# Reshaping a minibinder against a DUF3558 protein

The target is a DUF3558 domain-containing protein from Actinomycetes.

Target sequence: MRTRVALILAAASALTACAADPPAPAPPKTLAVFGTITVPGGVTEQGLDGGPGQTCVMDGGYSDIRQGAQVVVSDEKGTTIAIGNLGEGTLDLPNLQAWGTRSCVFPFLVKAPAGRRFYGVEVSHRGRLQYTEAQLAEALRLTLGS

Starting minibinder: DDDRLSSSDSDRWRGEAFDYFADDGDLEKLLERFEAFMKDHDLDPEYLDVFREAWERKGGNPRNRQILLLFMLSYMRQLLRLARRKR

Predicted complex (target, then binder):
């Protein structure tokens, strides 16, 4: 009767775990901060007759939300660590029969340094939102105008 | 406060309006078209590298994929408009 297997396993595990492991891959040095900002309204070159997928622009109180508007990424101290810009707006009309549901959707993609505990994201002057790196793994869905 | 930026978890935005750009399903074909477009218009490929990295790391999620494709479309349109202004 032989019952010695458990002791041999424990010793082998200790030696194997310490000696054989290759170095872990370096973590990524950068991450993409990406998403959209959705703003109610918007006009196309055809005014209110435009349809979904057409380029749109904002006017009035939202005119700062435009192609080229600044996207600022900051660290937990509020220090700017990356700057990007909005792309062109694209009209979204979730209900084709309800023009009041129209919005203009502006995409962004900003390459930022990784390894921060928290990230601030601000579009134009509209206020800073705070995210963890895990939250930035998904697209951000930002809005104005409730 | 309607003037302040907020985060939304709503899926109200309809990705179907833009699915015809992703109908190919082959990112390499899309990236080849994007690179060819940039070369044809003498444009800076800076965002190609950023896009490839984001797609490789995050494009497995369908929502991320749709937004990355929207960015590519919007970026191509923006670059085309700039190229026309320089003529």
């Amino acid at each position: 009767m032989r019952t010695r297997v458990a002791l041999i396993l424990a010793a082998a595990s200790a030696l194997t775990a310490c000696a054989a492991d290759p170095p872990a891959p370096a973590p990524p040095k950068t991450l993409a901060v990406f998403g959209t900002i959705t703003v109610p309204g918007g006009v196309t070159e055809q005014g209110l007759d435009g349809g979904p997928g057409q380029t749109c622009v904002m006017d009035g109180g939202y005119s700062d939300i435009r192609q080229g508007a600044q996207v600022v990424v900051s660290d937990e101290k509020g220090t700017t660590i990356a700057i990007g810009n909005l792309g062109e707006g694209t009209l979204d009309l979730p209900n084709l029969q309800a023009w009041g549901t129209r919005s203009c959707v502006f995409p962004f993609l900003v390459k930022a340094p990784a390894g921060r505990r928290f990230y601030g994201v601000e579009v134009s002057h509209r206020g800073r939102l705070q995210y963890t790196e895990a939250q930035l793994a998904e697209a951000l869905r930002l809005t104005l105008g409730s | 406060d309607d003037d302040r930026l907020s985060s939304s978890d709503s899926d109200r935005w309809r990705g179907e309006a833009f699915d015809y750009f992703a109908d190919d399903g082959d990112l390499e074909k899309l990236l080849e078209r994007f690179e060819a477009f940039m070369k044809d218009h003498d444009l800076d490929p800076e965002y190609l590298d950023v896009f490839r990295e984001a797609w490789e790391r995050k494009g497995g999620n369908p929502r991320n994929r749709q937004i990355l494709l929207l960015f590519m479309l919007s970026y191509m349109r923006q670059l085309l408009r700039l190229a026309r202004r320089k003529r």

Every structure here is a prediction, and every effect on binding is judged from those models rather than measured.

## 1. What does I67->P do in the binder's fourth helix?

The design is predicted to bind much more tightly. Binder I67 rests against target G35, T36 and A139, and proline keeps G35 and A139. Nearby, binder R63 gains a backbone hydrogen bond to target R141, and binder L70 meets target V105. The compact, rigid ring may help seat this end of the helix. This design becomes the baseline for further replacements.

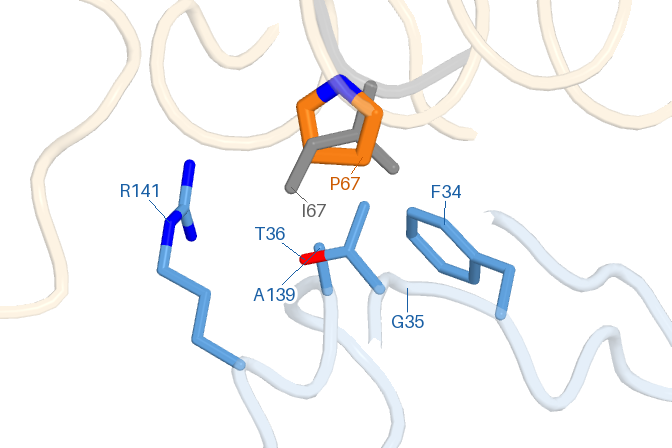
I67->P, with the old side chain gray, the new one orange, and target F34, G35, T36, A139 and R141 blue. Only one of the repeated predictions is pictured each time, with dashes for its possible hydrogen bonds; some don't hold up in repeat predictions, and the text doesn't count them.

## 2. How do R12->W, F71->L and R81->N fare together?

Predicted affinity decreases, so the baseline stays. In the first helix, tryptophan trades arginine's contacts, including a salt bridge to target D92, for packing against V105. In the fourth, leucine keeps phenylalanine's partners, while asparagine loses a hydrogen bond to target T55 and a salt bridge to E88. The lost charge pairs are plausible causes, though no replacement is isolated.

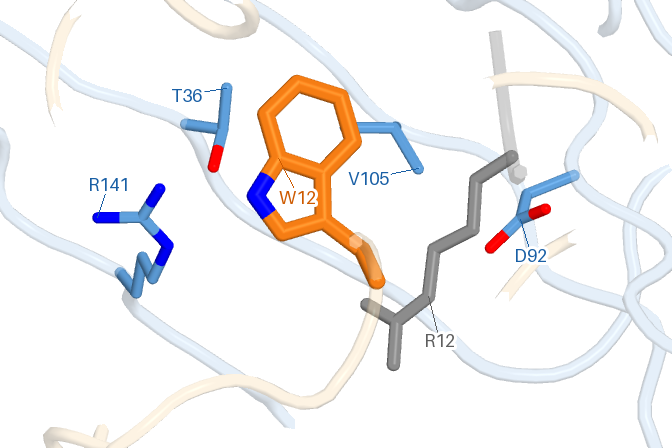
R12->W near target D92 and V105, with the old binder laid onto the new pose.

## 3. What happens with Q78->E in the fourth helix?

Predicted affinity is about the same, and the replacement is not kept. Glutamine and glutamate are similar in shape, and both hydrogen-bond to target Q67. This pose appears to tolerate the added charge.

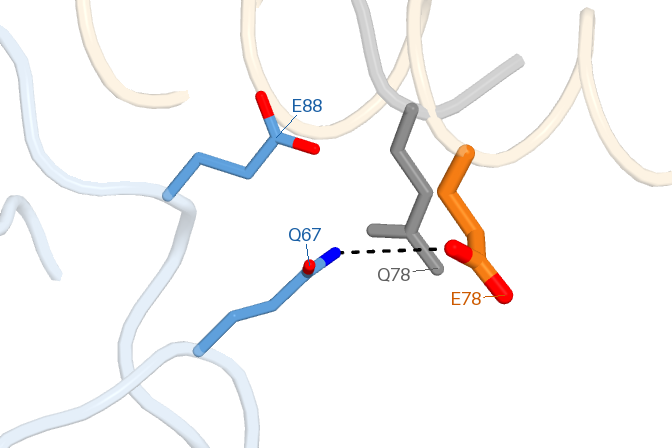
Q78->E beside target Q67 and E88.

## 4. What do S7->Q, R14->Y and A17->S do in the first helix?

This design is expected to be a stronger binder, and all three replacements join the baseline. None of the old residues has a steady partner. Binder Q7 now hydrogen-bonds to target Y131 and lies against it, while binder Y14 and S17 only graze target D92 and P52, respectively. Glutamine's longer reach may help, but the credit belongs to the group.

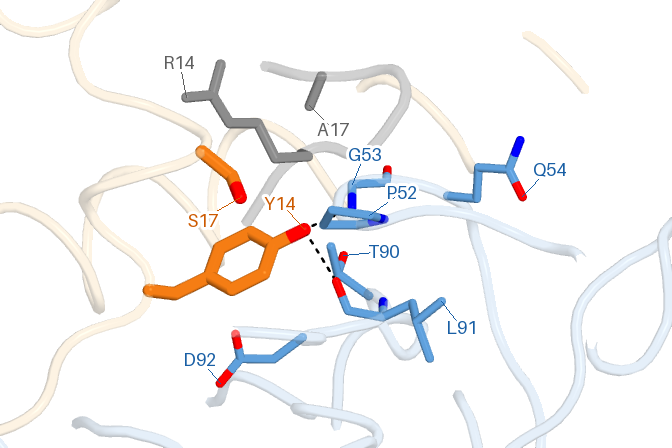
R14->Y and A17->S near target P52, G53, T90 and D92, with the old binder laid onto the new pose.

## 5. How does the first helix take D11->Y?

Predicted affinity is far lower, and the baseline keeps aspartate. Binder D11 forms a salt bridge with target R141, which a bulky, neutral tyrosine cannot reproduce. The new design cannot be placed reliably on the target, so its contacts and the cause of the drop are uncertain.

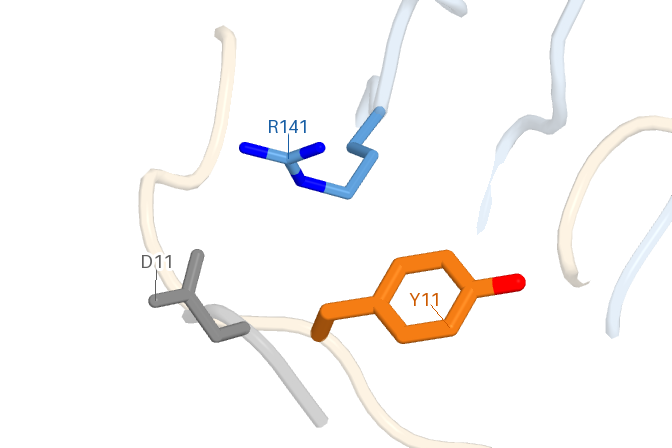
D11->Y with target R141.

## 6. What comes of K58->M in the third helix?

Predicted affinity increases, and M58 is carried forward. Lysine lies against target F34, whereas methionine also reaches A137, E138 and A139. A flexible, uncharged side chain probably suits this patch of aromatic ring and alanines.

The pose also shifts. In the binder's N-terminal tail, D2 and D3 release target G145 and R126. In its first helix, Q7 meets target E45, and binder D11 settles against target Q54 and T55.

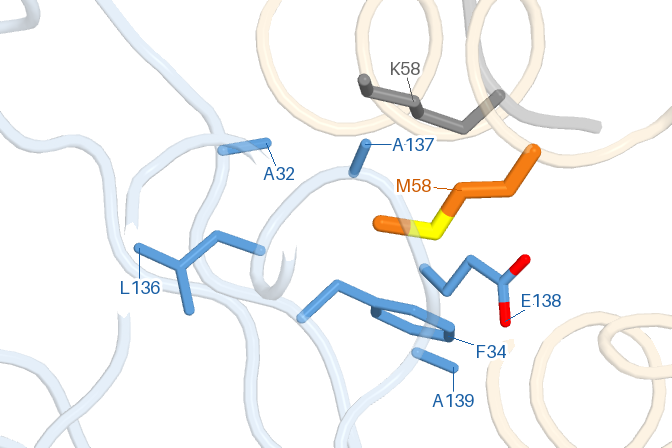
K58->M among target F34, A137, E138 and A139.

## 7. What is the effect of N64->D in the fourth helix?

The design is predicted to bind much more weakly and is set aside. Binder N64 hydrogen-bonds to the backbone of target A139, while aspartate finds no lasting partner and the pose moves. Asparagine's amide can donate a hydrogen bond and aspartate's carboxylate cannot, which may explain the difference.

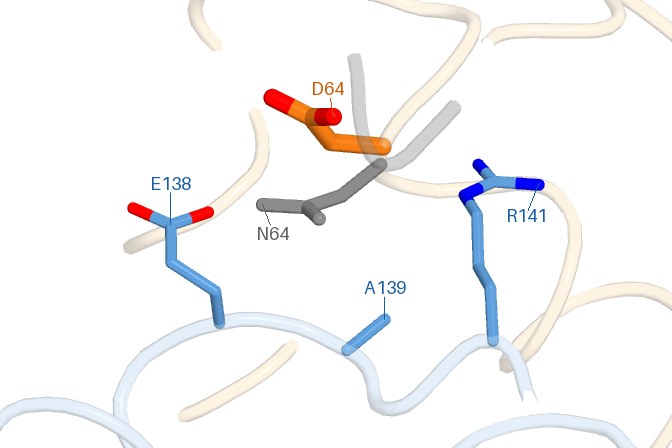
N64->D near target E138, A139 and R141.

## 8. Where does D11->G lead?

Predicted affinity decreases sharply, so D11 stays. In the baseline, this binder residue nestles against target Q54 and T55, hydrogen-bonding to both the backbone and side chain of T55. Glycine merely brushes target R141 in a shifted pose. It has no side chain to make those bonds and may also loosen the helix.

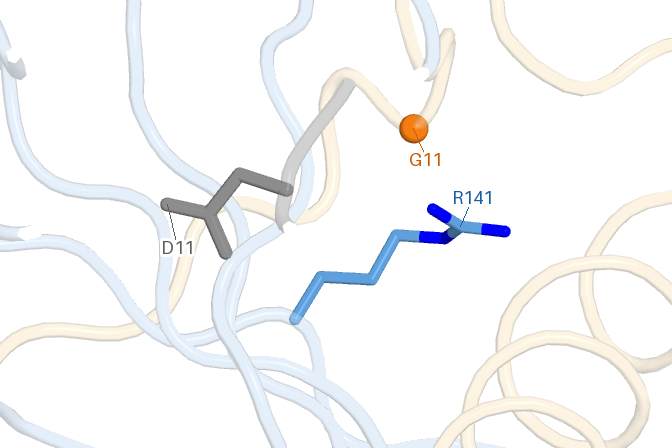
D11->G near target R141, with the old binder laid onto the new pose.

## 9. What does S6->R do in the binder's tail?

A much weaker binder is expected, and the baseline is unchanged. Serine has no steady contact, while arginine hydrogen-bonds to the backbone of target T143, G145 and S146. As the tail attaches, however, binder Q7 loses target E45 and binder D11 loses target Q54 and T55. The new contacts seem a poor exchange for those of the first helix.

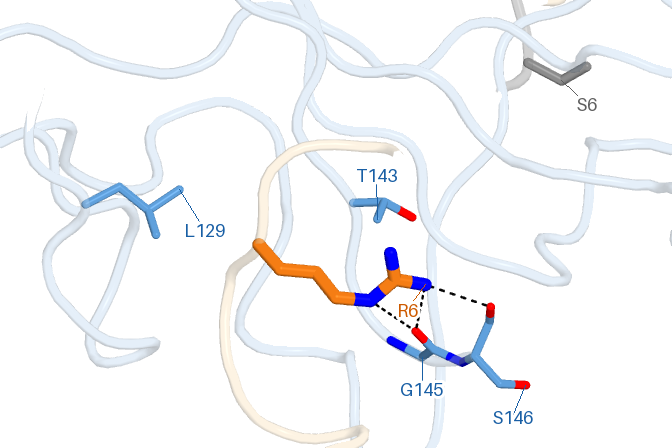
S6->R near target T143, G145 and S146, with the old binder laid onto the new pose.

## 10. How does Q78->E fare on the current baseline?

This time predicted affinity is far lower, and glutamine stays. The hydrogen bond to target Q67 survives, but binder Q78 now also lies against target E88, so glutamate brings negative charges together. Repulsion may drive the accompanying change of pose. A replacement tolerated in design 3 can be costly once its surroundings change.

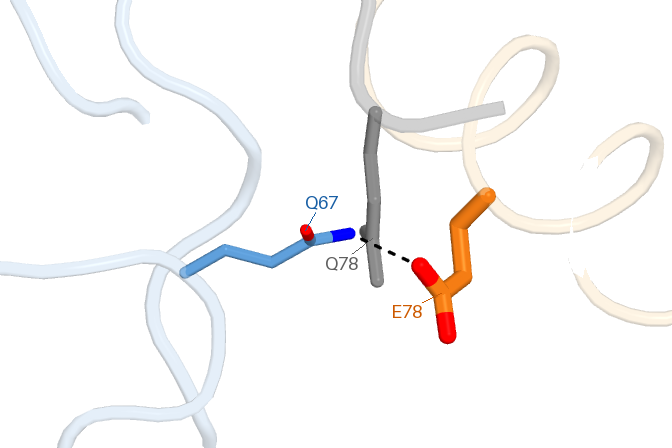
Q78->E near target Q67, with the old binder laid onto the new pose.

## 11. What follows from D3->N, L70->V and F71->Y?

The design is predicted to bind more weakly, and none of the three is kept. Binder position 3 has no steady partner either way. In the fourth helix, valine meets target L93 in place of leucine's V105 and P107. Tyrosine retains target F34, P107 and L109 and adds F108. Valine's shorter reach or a hydroxyl in a nonpolar patch could be responsible.

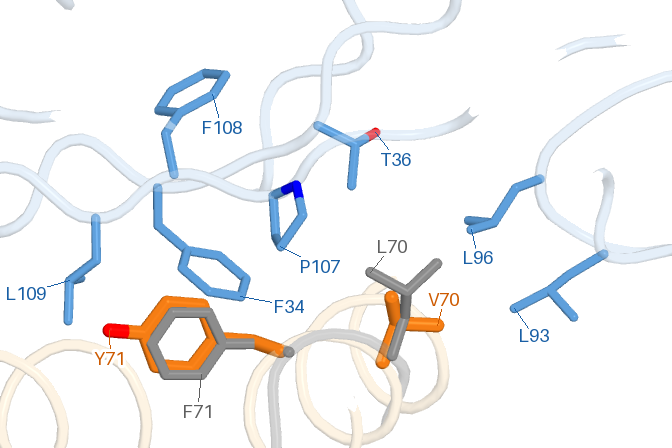
F71->Y and L70->V among target F34, L93, P107, F108 and L109.

## 12. How does the third helix take R57->I?

Predicted affinity decreases steeply, so arginine remains. Binder R57 leans on target A137, whereas isoleucine meets A32. The pose shifts, and binder D11 loses its hydrogen bonds to target T55. Arginine's length may help set the binder's orientation in a way a short, branched side chain cannot.

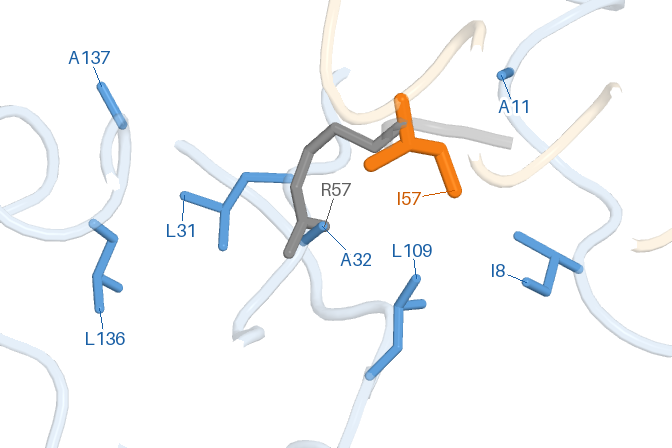
R57->I near target L31, A32 and A137.

## 13. What do D2->S, D3->N and S6->R do together?

This design is expected to be a much weaker binder and is dropped. These tail positions go from having no steady partners to hydrogen-bonding with target Y62, R126, T143 and G145. Binder Q7 and D11 again lose contacts, echoing design 9, where S6->R alone is enough for a large predicted loss.

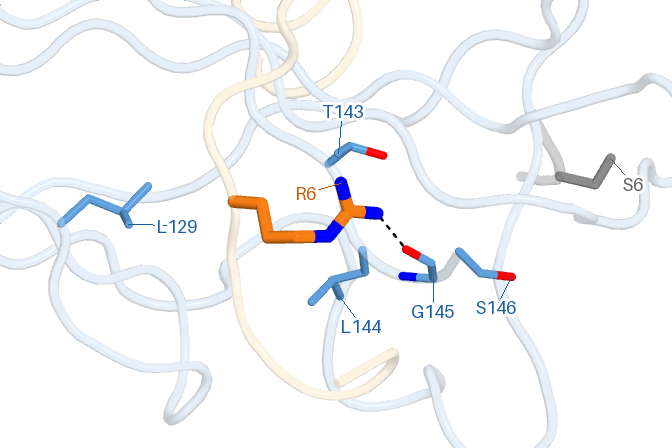
S6->R near target T143, L144 and G145, with the old binder laid onto the new pose.

## 14. What happens with Q78->K?

Predicted affinity is much lower, and the baseline holds. Lysine loses glutamine's hydrogen bond to target Q67 and its packing against E88, only skimming Q67 in a shifted pose. No salt bridge to target E88 appears. With either charge faring poorly on this baseline, the site seems to prefer a neutral amide.

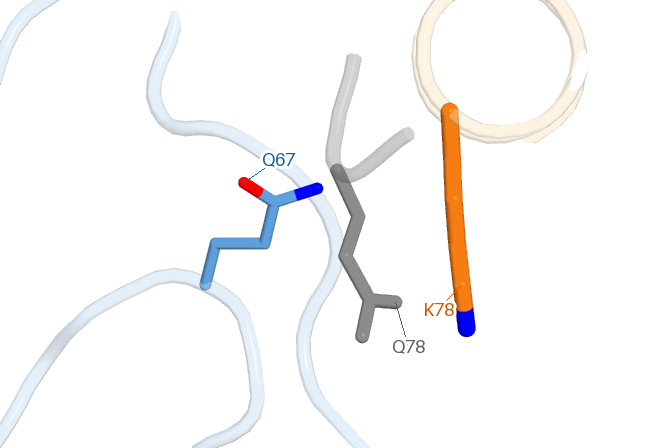
Q78->K near target Q67, with the old binder laid onto the new pose.

## 15. What is the effect of D11->H?

The design is predicted to bind far more weakly and is not kept. Histidine holds none of aspartate's contacts with target Q54 and T55, and binder Y14 leaves target G53 and T90 as the pose moves. Together with tyrosine and glycine, this suggests a need for aspartate's compact, charged hydrogen-bond acceptor.

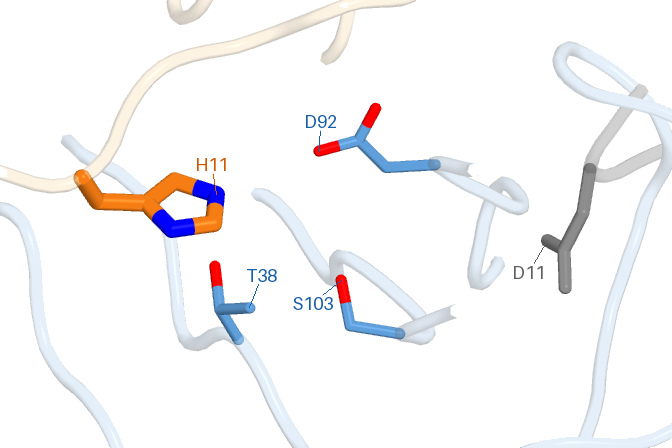
D11->H near target T38, D92 and S103, with the old binder laid onto the new pose.

## 16. How do D11->T, M58->I and Q78->R fare together?

Predicted affinity is lower, leaving the baseline in place. The pose shifts: threonine loses target Q54 and T55, isoleucine retains only target F34, and arginine scarcely reaches target Q67. Any of these could contribute. The contacts do not explain why the drop is milder than with the single D11 replacements.

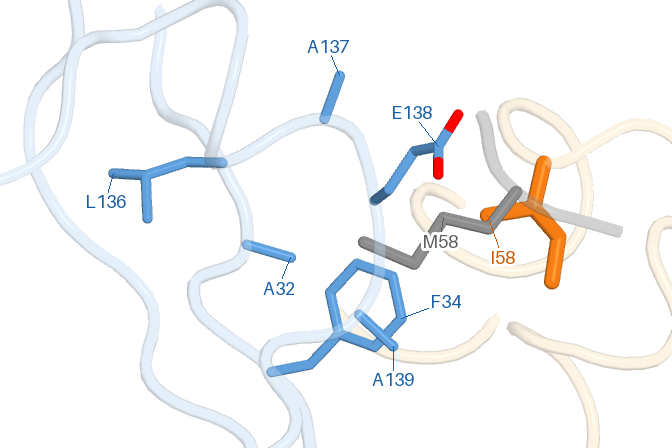
M58->I among target F34, A137, E138 and A139.

## What this target wants from a binder

The best overall is design 6, which carries S7->Q, R14->Y, A17->S, K58->M and I67->P. It is predicted to bind far more tightly than the starting minibinder, and its interface is modelled with confidence.

Final sequence: DDDRLSQSDSDRWYGESFDYFADDGDLEKLLERFEAFMKDHDLDPEYLDVFREAWERMGGNPRNRQPLLLFMLSYMRQLLRLARRKR

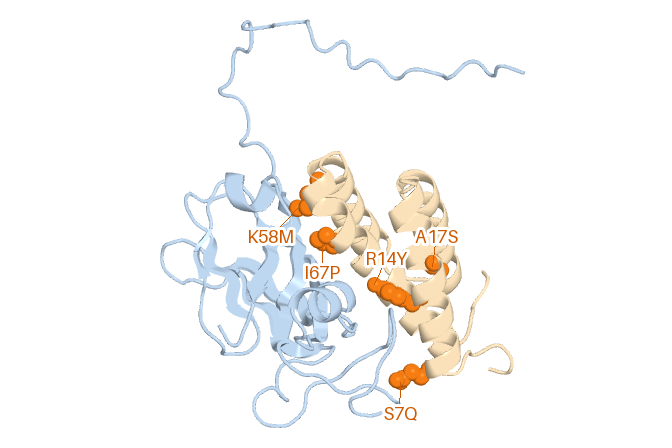
The final complex, with the target pale blue, the binder pale orange and the changed side chains as orange spheres.

The predictions favor a nonpolar core on the binder's third and fourth helices: flexible methionine at 58, compact proline at 67, leucine at 70 and phenylalanine at 71. Together these cover target F34, V105, P107, L109 and A137 to A139.

Around that core, they favor well-matched polar side chains: aspartate at binder position 11 for target T55, and neutral amides at 64 and 78 for target A139 and Q67. Long arginines fit at binder position 57, against target A137, and at 77 and 81, paired with target E88, although R77 is never varied and R81 changes only in a group.

In this pose, the predictions argue against replacing binder D11, shortening R57, or putting negative charge at 64 or either charge at 78. They also disfavor attaching the tail at the expense of the first helix's contacts.